Interviewer: The binder covers a mostly helical surface of a DNA-binding response regulator from Chloroflexota.

The target is: MPDATATDTSYAARSRPLDSRSTRRGEVPSSIVLVHAHALFREGLRHHLTNTSEFRIVGEASNGQQAIQIVDNTDPDLVLIEFDLPGVNGLEVARVIKRTHPHVGIMLLSASMDGQQVVKAIRAGVAAYVPRNVSPERLLRTLHQVQRGEYPINDLVLSLPEVASQVLAAFRQMAADEDTQSIYSPLSPRELQVLELVAAGRTNKEIAVQLDISNQTVKNHVSSILRKLAVNDRTQAVVYAMRRGWIKVALPGES

The starting minibinder is: MSPNEQLYKLLKELFEIDDKLKSADSKEDREKYLKQFKSKLRKIFKFMNKNNFQEYFQYYFDLNN

This is the structural model for those sequences.
């Protein structure tokens, strides 16, 4: 249904600050940052993205340092990253961004569909891994999947035996651990760690020190938790998770 | 019936297909089981996406480098 919005008459790019309530309904454009060294390539992406009402470009970067800074400043929904960046590869940039902004959907463009690179991209939390010479239609279709929270990178597992074997190994370990801790949770292990510390009464600064991450990264994890649980504040998140048995906190005064 | 129980069942089915694929003696059987393996794997990823298991899977994927 969202992929049927081919019309450009409802051009939402002009009204980002006007309609903050609409941005929460999934009918407003997803914010995207473009990361690619070559200006002509970015112009081509910009052209195709602005032909739809589904994406809003909130920043552009030509290297890894700029990309990380722009993502910190704009907190986008999506980031499109070229693998070949000056000084550092785009996969390393993706790993940093995903660690600090866990809600961000990342698409990686690469000249190579090398199985080892795909494995590393999956490990980094990349949602899509596509050839640099991908058609505009396939690029947009894949971006729509990432926008919806899907992981089209998983389709590569079906065609890359090296990736498939490592995915299978992970599934076997996952199934073995399920025999001992079979509690459904939409939260990542890192998010559970953060939420347990929140439940223990730690401030974001204390959590940051204990987990050896920035205060901003803790805030981003908390925001991701609130979104996943559809709750309004961190106290509600703690209560929700405790009722579900996802976290355990020693009760004060249990002496 | 829970999503965890359904995922576990799908994974066990995948492991059974994998075992058959690895022990297959003929090209016809290998092609058959490979097709079944890919079909089951696609179903598992679709299930994981719908039920928010991707980050849970990614955690174990990272452990197994």
């Amino acid at each position: 249904m969202p992929d049927a919005t081919a019309t450009d008459t409802s051009y939402a790019a002009r009204s980002r600050p006007l309609d903050s309530r609409s941005t929460r309904r999934g009918e407003v454009p997803s914010s995207i940052v473009l990361v690619h060294a070559h200006a002509l390539f970015r112009e081509g992406l910009r052209h195709h993205l602005t032909n739809t009402s589904e994406f809003r470009i909130v920043g552009e970067a030509s290297n890894g340092q700029q990309a990380i800074q722009i993502v910190d400043n704009t907190d986008p929904d999506l980031v499109l990253i070229e693998f070949d960046l000056p000084g550092v590869n785009g996969l390393e940039v993706a790993r940093v961004i995903k660690r600090t902004h866990p809600h961000v959907g990342i698409m990686l463009l690469s000249a190579s569909m090398d199985g080892q690179q795909v494995v590393k991209a999956i490990r980094a939390g990349v949602a899509a891994y596509v050839p640099r010479n991908v058609s505009p239609e396939r690029l947009l279709r894949t971006l729509h999947q990432v926008q919806r929270g899907e992981y089209p990178i998983n389709d590569l597992v079906l065609s890359l035996p090296e990736v498939a074997s490592q995915v299978l190994a992970a599934f076997r370990q996952m199934a073995a651990d399920e025999d001992t801790q079979s509690i459904y949770s939409p939260l990542s292990p890192r998010e559970l760690q953060v939420l347990e510390l929140v439940a223990a009464g730690r401030t974001n600064k204390e959590i940051a020190v204990q987990l050896d991450i920035s205060n901003q990264t803790v805030k981003n994890h908390v925001s991701s938790i609130l979104r996943k649980l559809a709750v309004n504040d961190r106290t509600q998140a703690v209560v929700y998770a405790m009722r579900r048995g996802w976290i355990k906190v020693a009760l004060p005064g249990e002496s | 019936m829970s999503p965890n129980e359904q995922l576990y069942k799908l994974l066990k089915e995948l492991f059974e297909i994998d075992d058959k694929l690895k022990s297959a003696d003929s090209k016809e059987d290998r092609e058959k089981y490979l097709k079944q393996f890919k079909s089951k794997l696609r179903k598992i990823f679709k299930f994981m996406n719908k039920n928010n298991f991707q980050e849970y899977f990614q955690y174990y994927f990272d452990l197994n480098n």

How do they meet?

Designer: The binder's three helices lie over a hydrophobic patch around the target's L158, L168 and F171, bordered by R123 and R172. The binder has 65 residues, so higher numbers belong to the target. All structures and effects on binding here are computed, not measured.

Interviewer: Does F15Y/K38L/F61I gain or lose predicted affinity?

Designer: It loses heavily. In helix 1, Y15 hydrogen-bonds to R172's backbone but leaves L168 and A175, and D19's salt bridge to R172 goes. In helix 2, L38 cannot keep lysine's hydrogen bond to L158's backbone. In helix 3, I61 misses V119 and I122. Any of these could contribute.

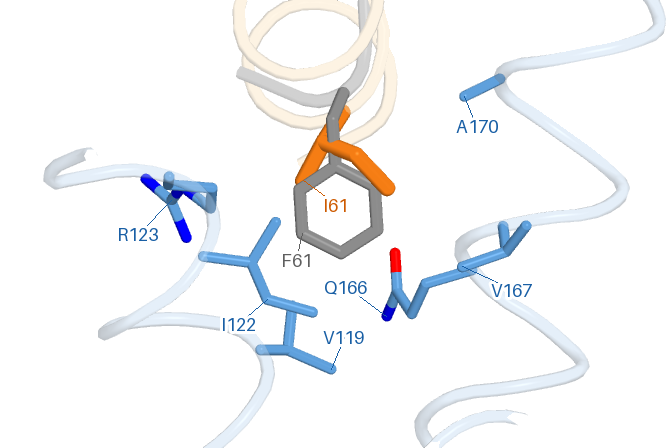
F61I beside target V119, I122, R123, Q166, V167 and A170, with the old side chain gray, the new orange and the target blue. The close-ups each come from a single predicted structure, whose polar contacts are dashed; the text follows the consensus of the predictions, so the two can differ.

Interviewer: Is the predicted effect of L7V/R42I positive, negative or null?

Designer: Negative. Position 7 trades a graze of M174 for one of Y184. I42 meets L158 as arginine did, though K38 loses its hydrogen bond. Both newcomers are beta-branched, which may suit these helices poorly.

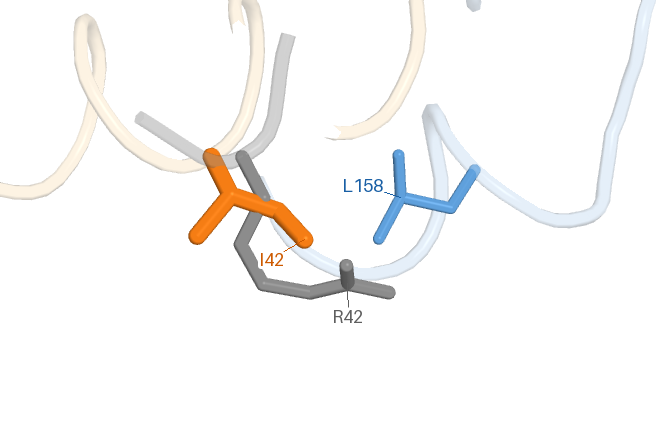
R42I beside target L158.

Interviewer: Is F57K/N64I expected to bind better than the incumbent, our best design so far?

Designer: No, far worse. F57 nestles among I122, V167, A170 and F171; lysine abandons them to hydrogen-bond with N154, which Q54 no longer does. I64 trades a hydrogen bond to Q173 for contact with A170. Putting a charge in a greasy pocket is the likelier problem.

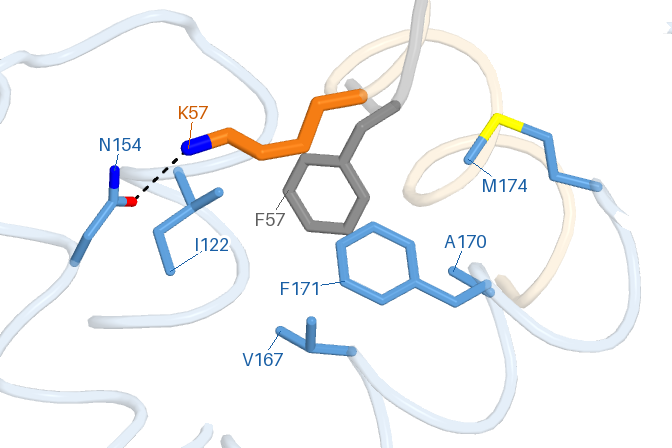
F57K with target I122, N154, V167, A170, F171 and M174.

Interviewer: Does the next step, F37L/N51D, raise or lower modelled affinity?

Designer: It lowers it. L37 still touches L168, and position 51, at the end of helix 2, gains a backbone hydrogen bond to Y184. But L41 loses V157, so the smaller leucine may loosen the neighbouring packing.

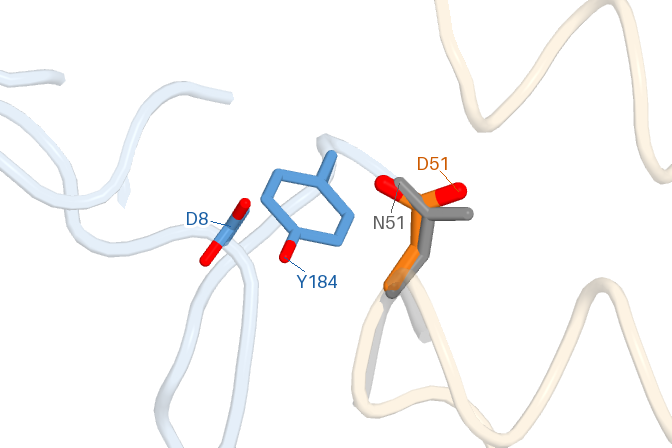
N51D with the target's D8 and Y184.

Interviewer: What effect is predicted for N52L/F61Y/N64F?

Designer: A strongly negative one. Loop residue 52, previously free of the target, now brushes P186. Y61 keeps phenylalanine's partners and adds a hydrogen bond to Q166, while F64 rests against Q173 without asparagine's hydrogen bond. These contacts don't explain so large a drop.

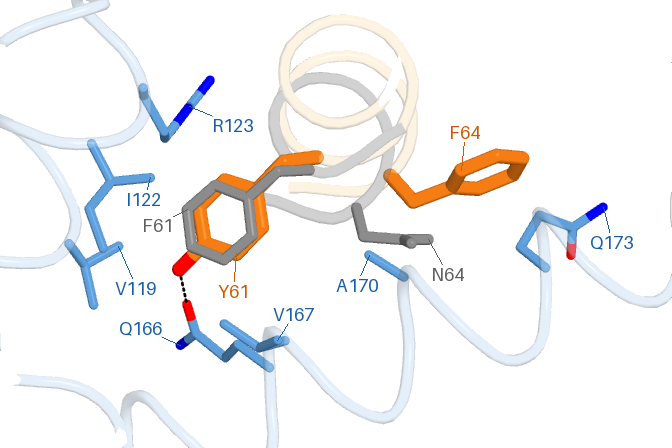
F61Y and N64F with target V119, I122, R123, Q166, V167, A170 and Q173.

Interviewer: Is P3Y/K38R a better binder in the predictions?

Designer: No, a poorer one. P3, near the start of helix 1, lies against Y184, whereas tyrosine finds no lasting partner. R38 retains L158 but not the hydrogen bond to its backbone, so keeping the charge doesn't preserve the interaction.

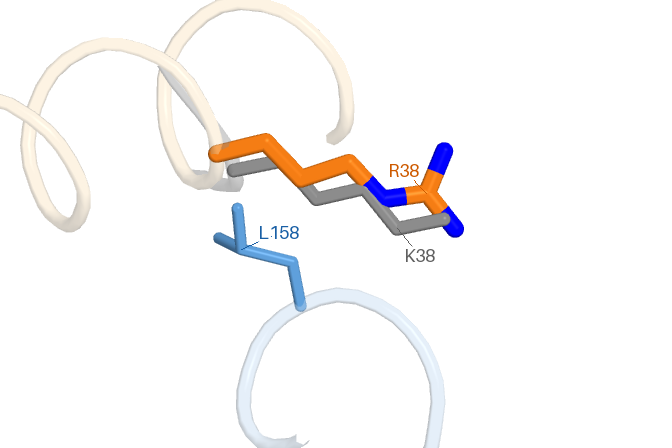
K38R beside target L158.

Interviewer: Does N49D/F61L gain or lose predicted affinity?

Designer: It gains, and becomes the incumbent. D49, in helix 2, adds a hydrogen bond to Y151's backbone despite sitting near the like-charged E150. L61 keeps I122, R123 and A170 while releasing V119, Q166 and V167. Y56 gains a hydrogen bond to L187's backbone, and K38 loses its own to L158. Leucine may seat helix 3 more comfortably, but neither substitution is tested alone.

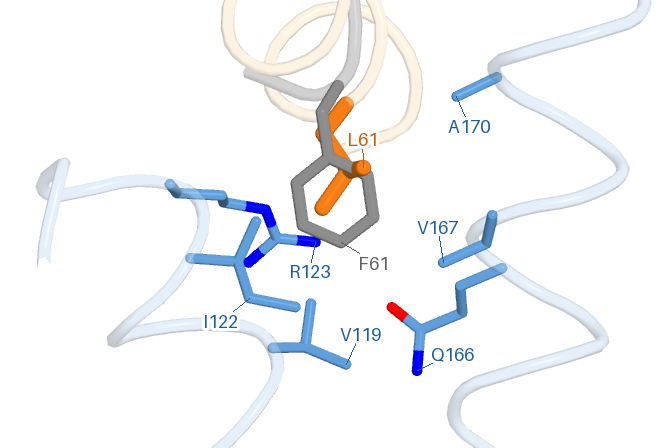
F61L with target V119, I122, R123, Q166, V167 and A170.

Interviewer: Is the computed effect of N4Q/D49N/F57L positive, negative or null?

Designer: Essentially null, so the incumbent stays. Q4 shifts a backbone-directed hydrogen bond from T180 to Y184, and N49 gives up the bond to Y151. L57 keeps I122, V167 and F171, suggesting that this pocket needs hydrophobicity more than a ring.

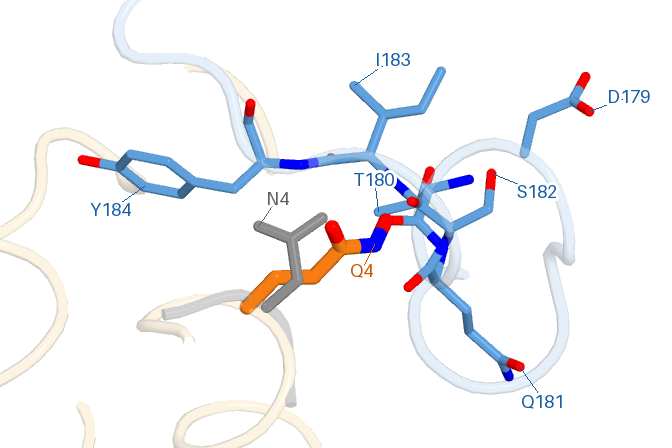
N4Q with target D179, T180, Q181, S182, I183 and Y184.

Interviewer: Is P3L/Q54Y expected to outdo the incumbent?

Designer: No, it does worse. L3 still meets Y184. Y54, early in helix 3, keeps glutamine's contact with Y151 and hydrogen bond to N154. D49, however, loses its bond to Y151, perhaps displaced by the bulky ring.

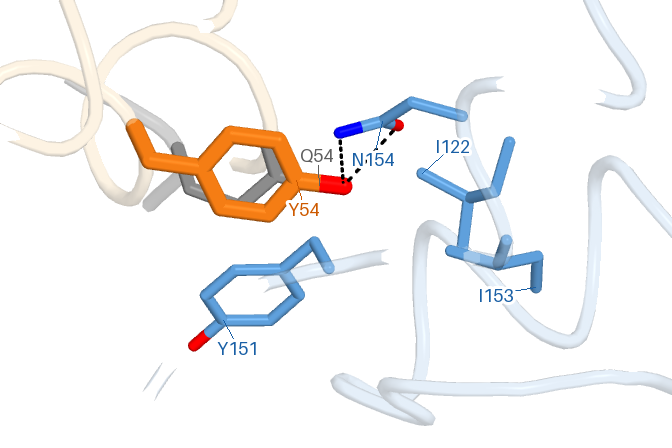
Q54Y with target I122, Y151, I153 and N154.

Interviewer: Does F15H/L61R/N65A raise or lower modelled affinity?

Designer: It lowers it sharply, and the binder cannot be placed reliably, so the new contacts are unknown. Polar side chains replace F15, which covered L168 and F171, and L61, which met I122. R61 may also repel R123, to which the terminal N65 was hydrogen-bonded.

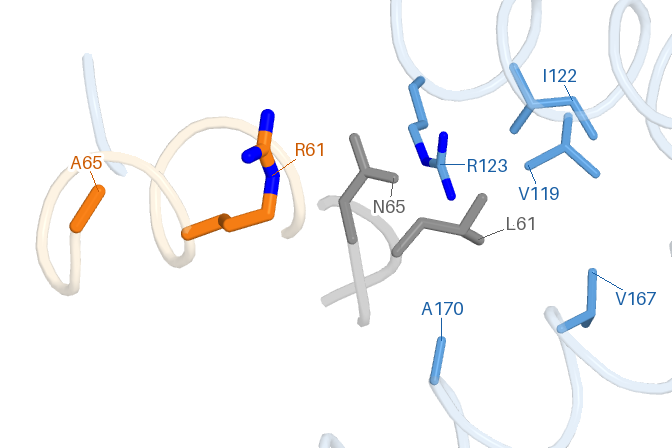
L61R and N65A, laid onto the earlier design's pose, with target V119, I122, R123, V167 and A170.

Interviewer: What effect is predicted for P3Q/F15L/N64S?

Designer: About none, and it isn't kept. Q3 leaves Y184, L15 retains only R172, and S64 swaps the Q173 hydrogen bond for contact with A169. New contacts may compensate: L11 reaches M174, and K12 forms a salt bridge with E178.

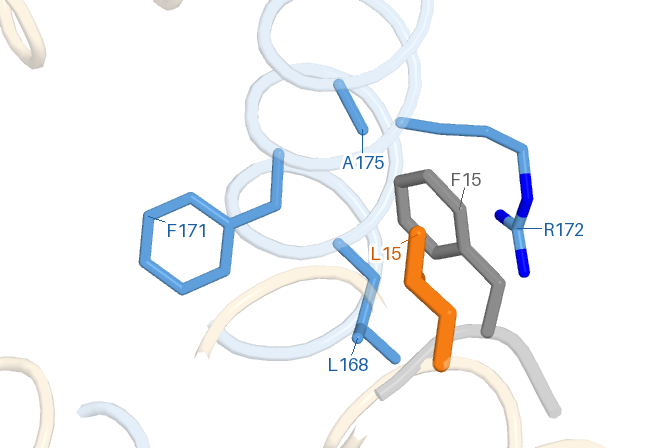
F15L with target L168, F171, R172 and A175.

Interviewer: Is E5P/D18E a better binder in the predictions?

Designer: No, a poorer one. E18 keeps the R172 salt bridge but loses L168. Position 5 stops grazing Q181, and N4 loses its hydrogen bonds to the T180 and I183 backbones. Proline may disturb the start of helix 1.

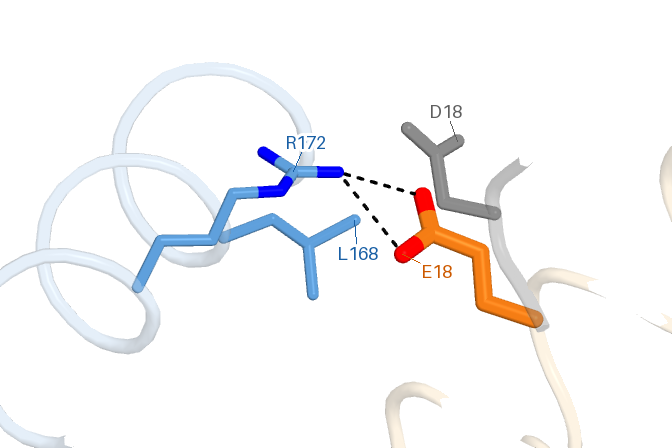
D18E with target L168 and R172.

Interviewer: Does L41I/F45I gain or lose predicted affinity?

Designer: It loses a great deal. In helix 2, I41 keeps L158 and I45 keeps N154 and V157, but both lose F171. D49 also parts from E150 and Y151. Isoleucine, though hydrophobic, seems to lack the shape and reach needed here.

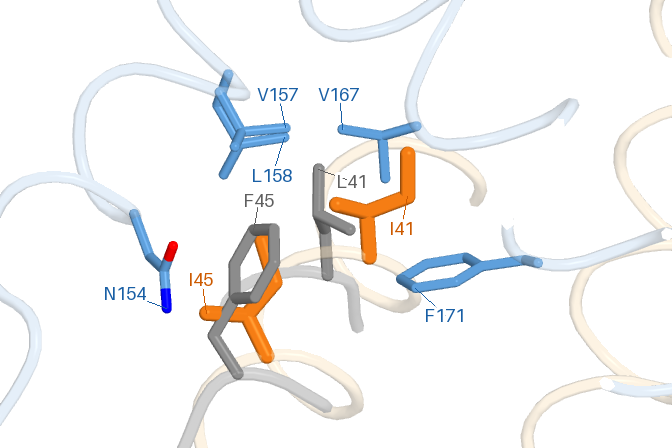
L41I and F45I with target N154, V157, L158, V167 and F171.

Interviewer: Is the computed effect of Y56D/Q58I/N65S positive, negative or null?

Designer: Positive, making this the new incumbent. In helix 3, D56 gives up tyrosine's contact with P189 and hydrogen bond to L187, and only skims M174, S188 and R190. Position 58, formerly peripheral, now leans on R123, while S65 drops the hydrogen bond to that arginine. L61 regains V167 and L11 reaches M174, though P3 and N4 lose earlier contacts. Closer hydrophobic packing may outweigh the lost bonds, but the credit can't be divided.

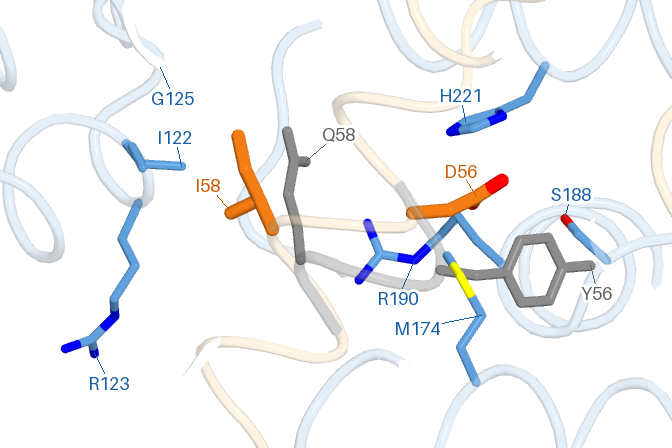
Y56D and Q58I with target I122, R123, G125, M174, S188, R190 and H221.

Interviewer: Is L14F/Q54P expected to outdo the incumbent?

Designer: No, it is far worse, with no trustworthy placement of the binder. L14, in helix 1, touched F171, where a ring might crowd the fit. Proline cannot supply Q54's hydrogen bond to N154 and may distort helix 3. Both explanations are tentative.

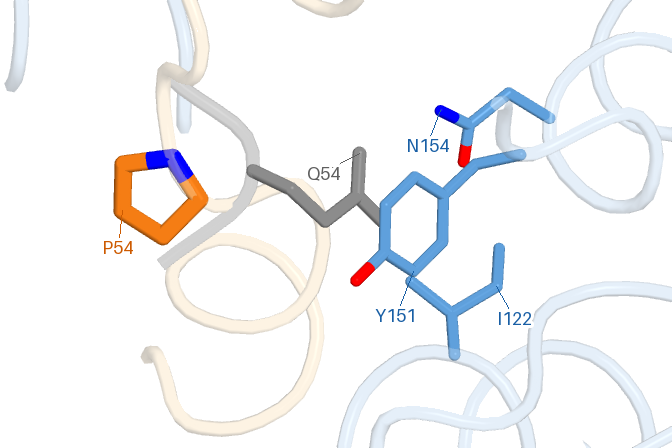
Q54P, laid onto the earlier design's pose, with target I122, Y151 and N154.

Interviewer: Which design comes out best?

Designer: The one carrying N49D/Y56D/Q58I/F61L/N65S, which has a confidently modelled interface and is predicted to bind better than the start.

Its sequence is: MSPNEQLYKLLKELFEIDDKLKSADSKEDREKYLKQFKSKLRKIFKFMDKNNFQEDFIYYLDLNS

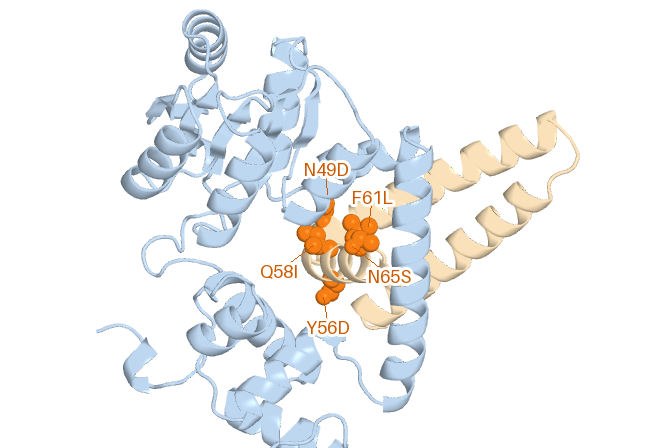
The whole final complex, with the target pale blue, the binder pale orange and side chains that differ from the start as orange spheres.

Interviewer: What does this target want from a binder?

Designer: The predictions favor a hydrophobic cradle for the target's F171, built from the binder's L11, L14, F15, L41, I44, F45, M48 and F57. Leucine appears tolerable at 15 and 57, and features at 61 in the best design, beside I58, against the target's I122 and R123. Around that core, D18 and D19 pair with R172, D62 pairs with R123, and Q54 and Y60 hydrogen-bond to N154 and D177.

Since the substitutions come in groups, the warnings are inferences. The predictions disfavor polar or charged side chains at 15, 57 and 61, isoleucines at 41 and 45, and a ring or proline at 54. An added hydrogen bond is no guarantee of improvement, and keeping the hydrophobic patch snugly covered appears to matter more.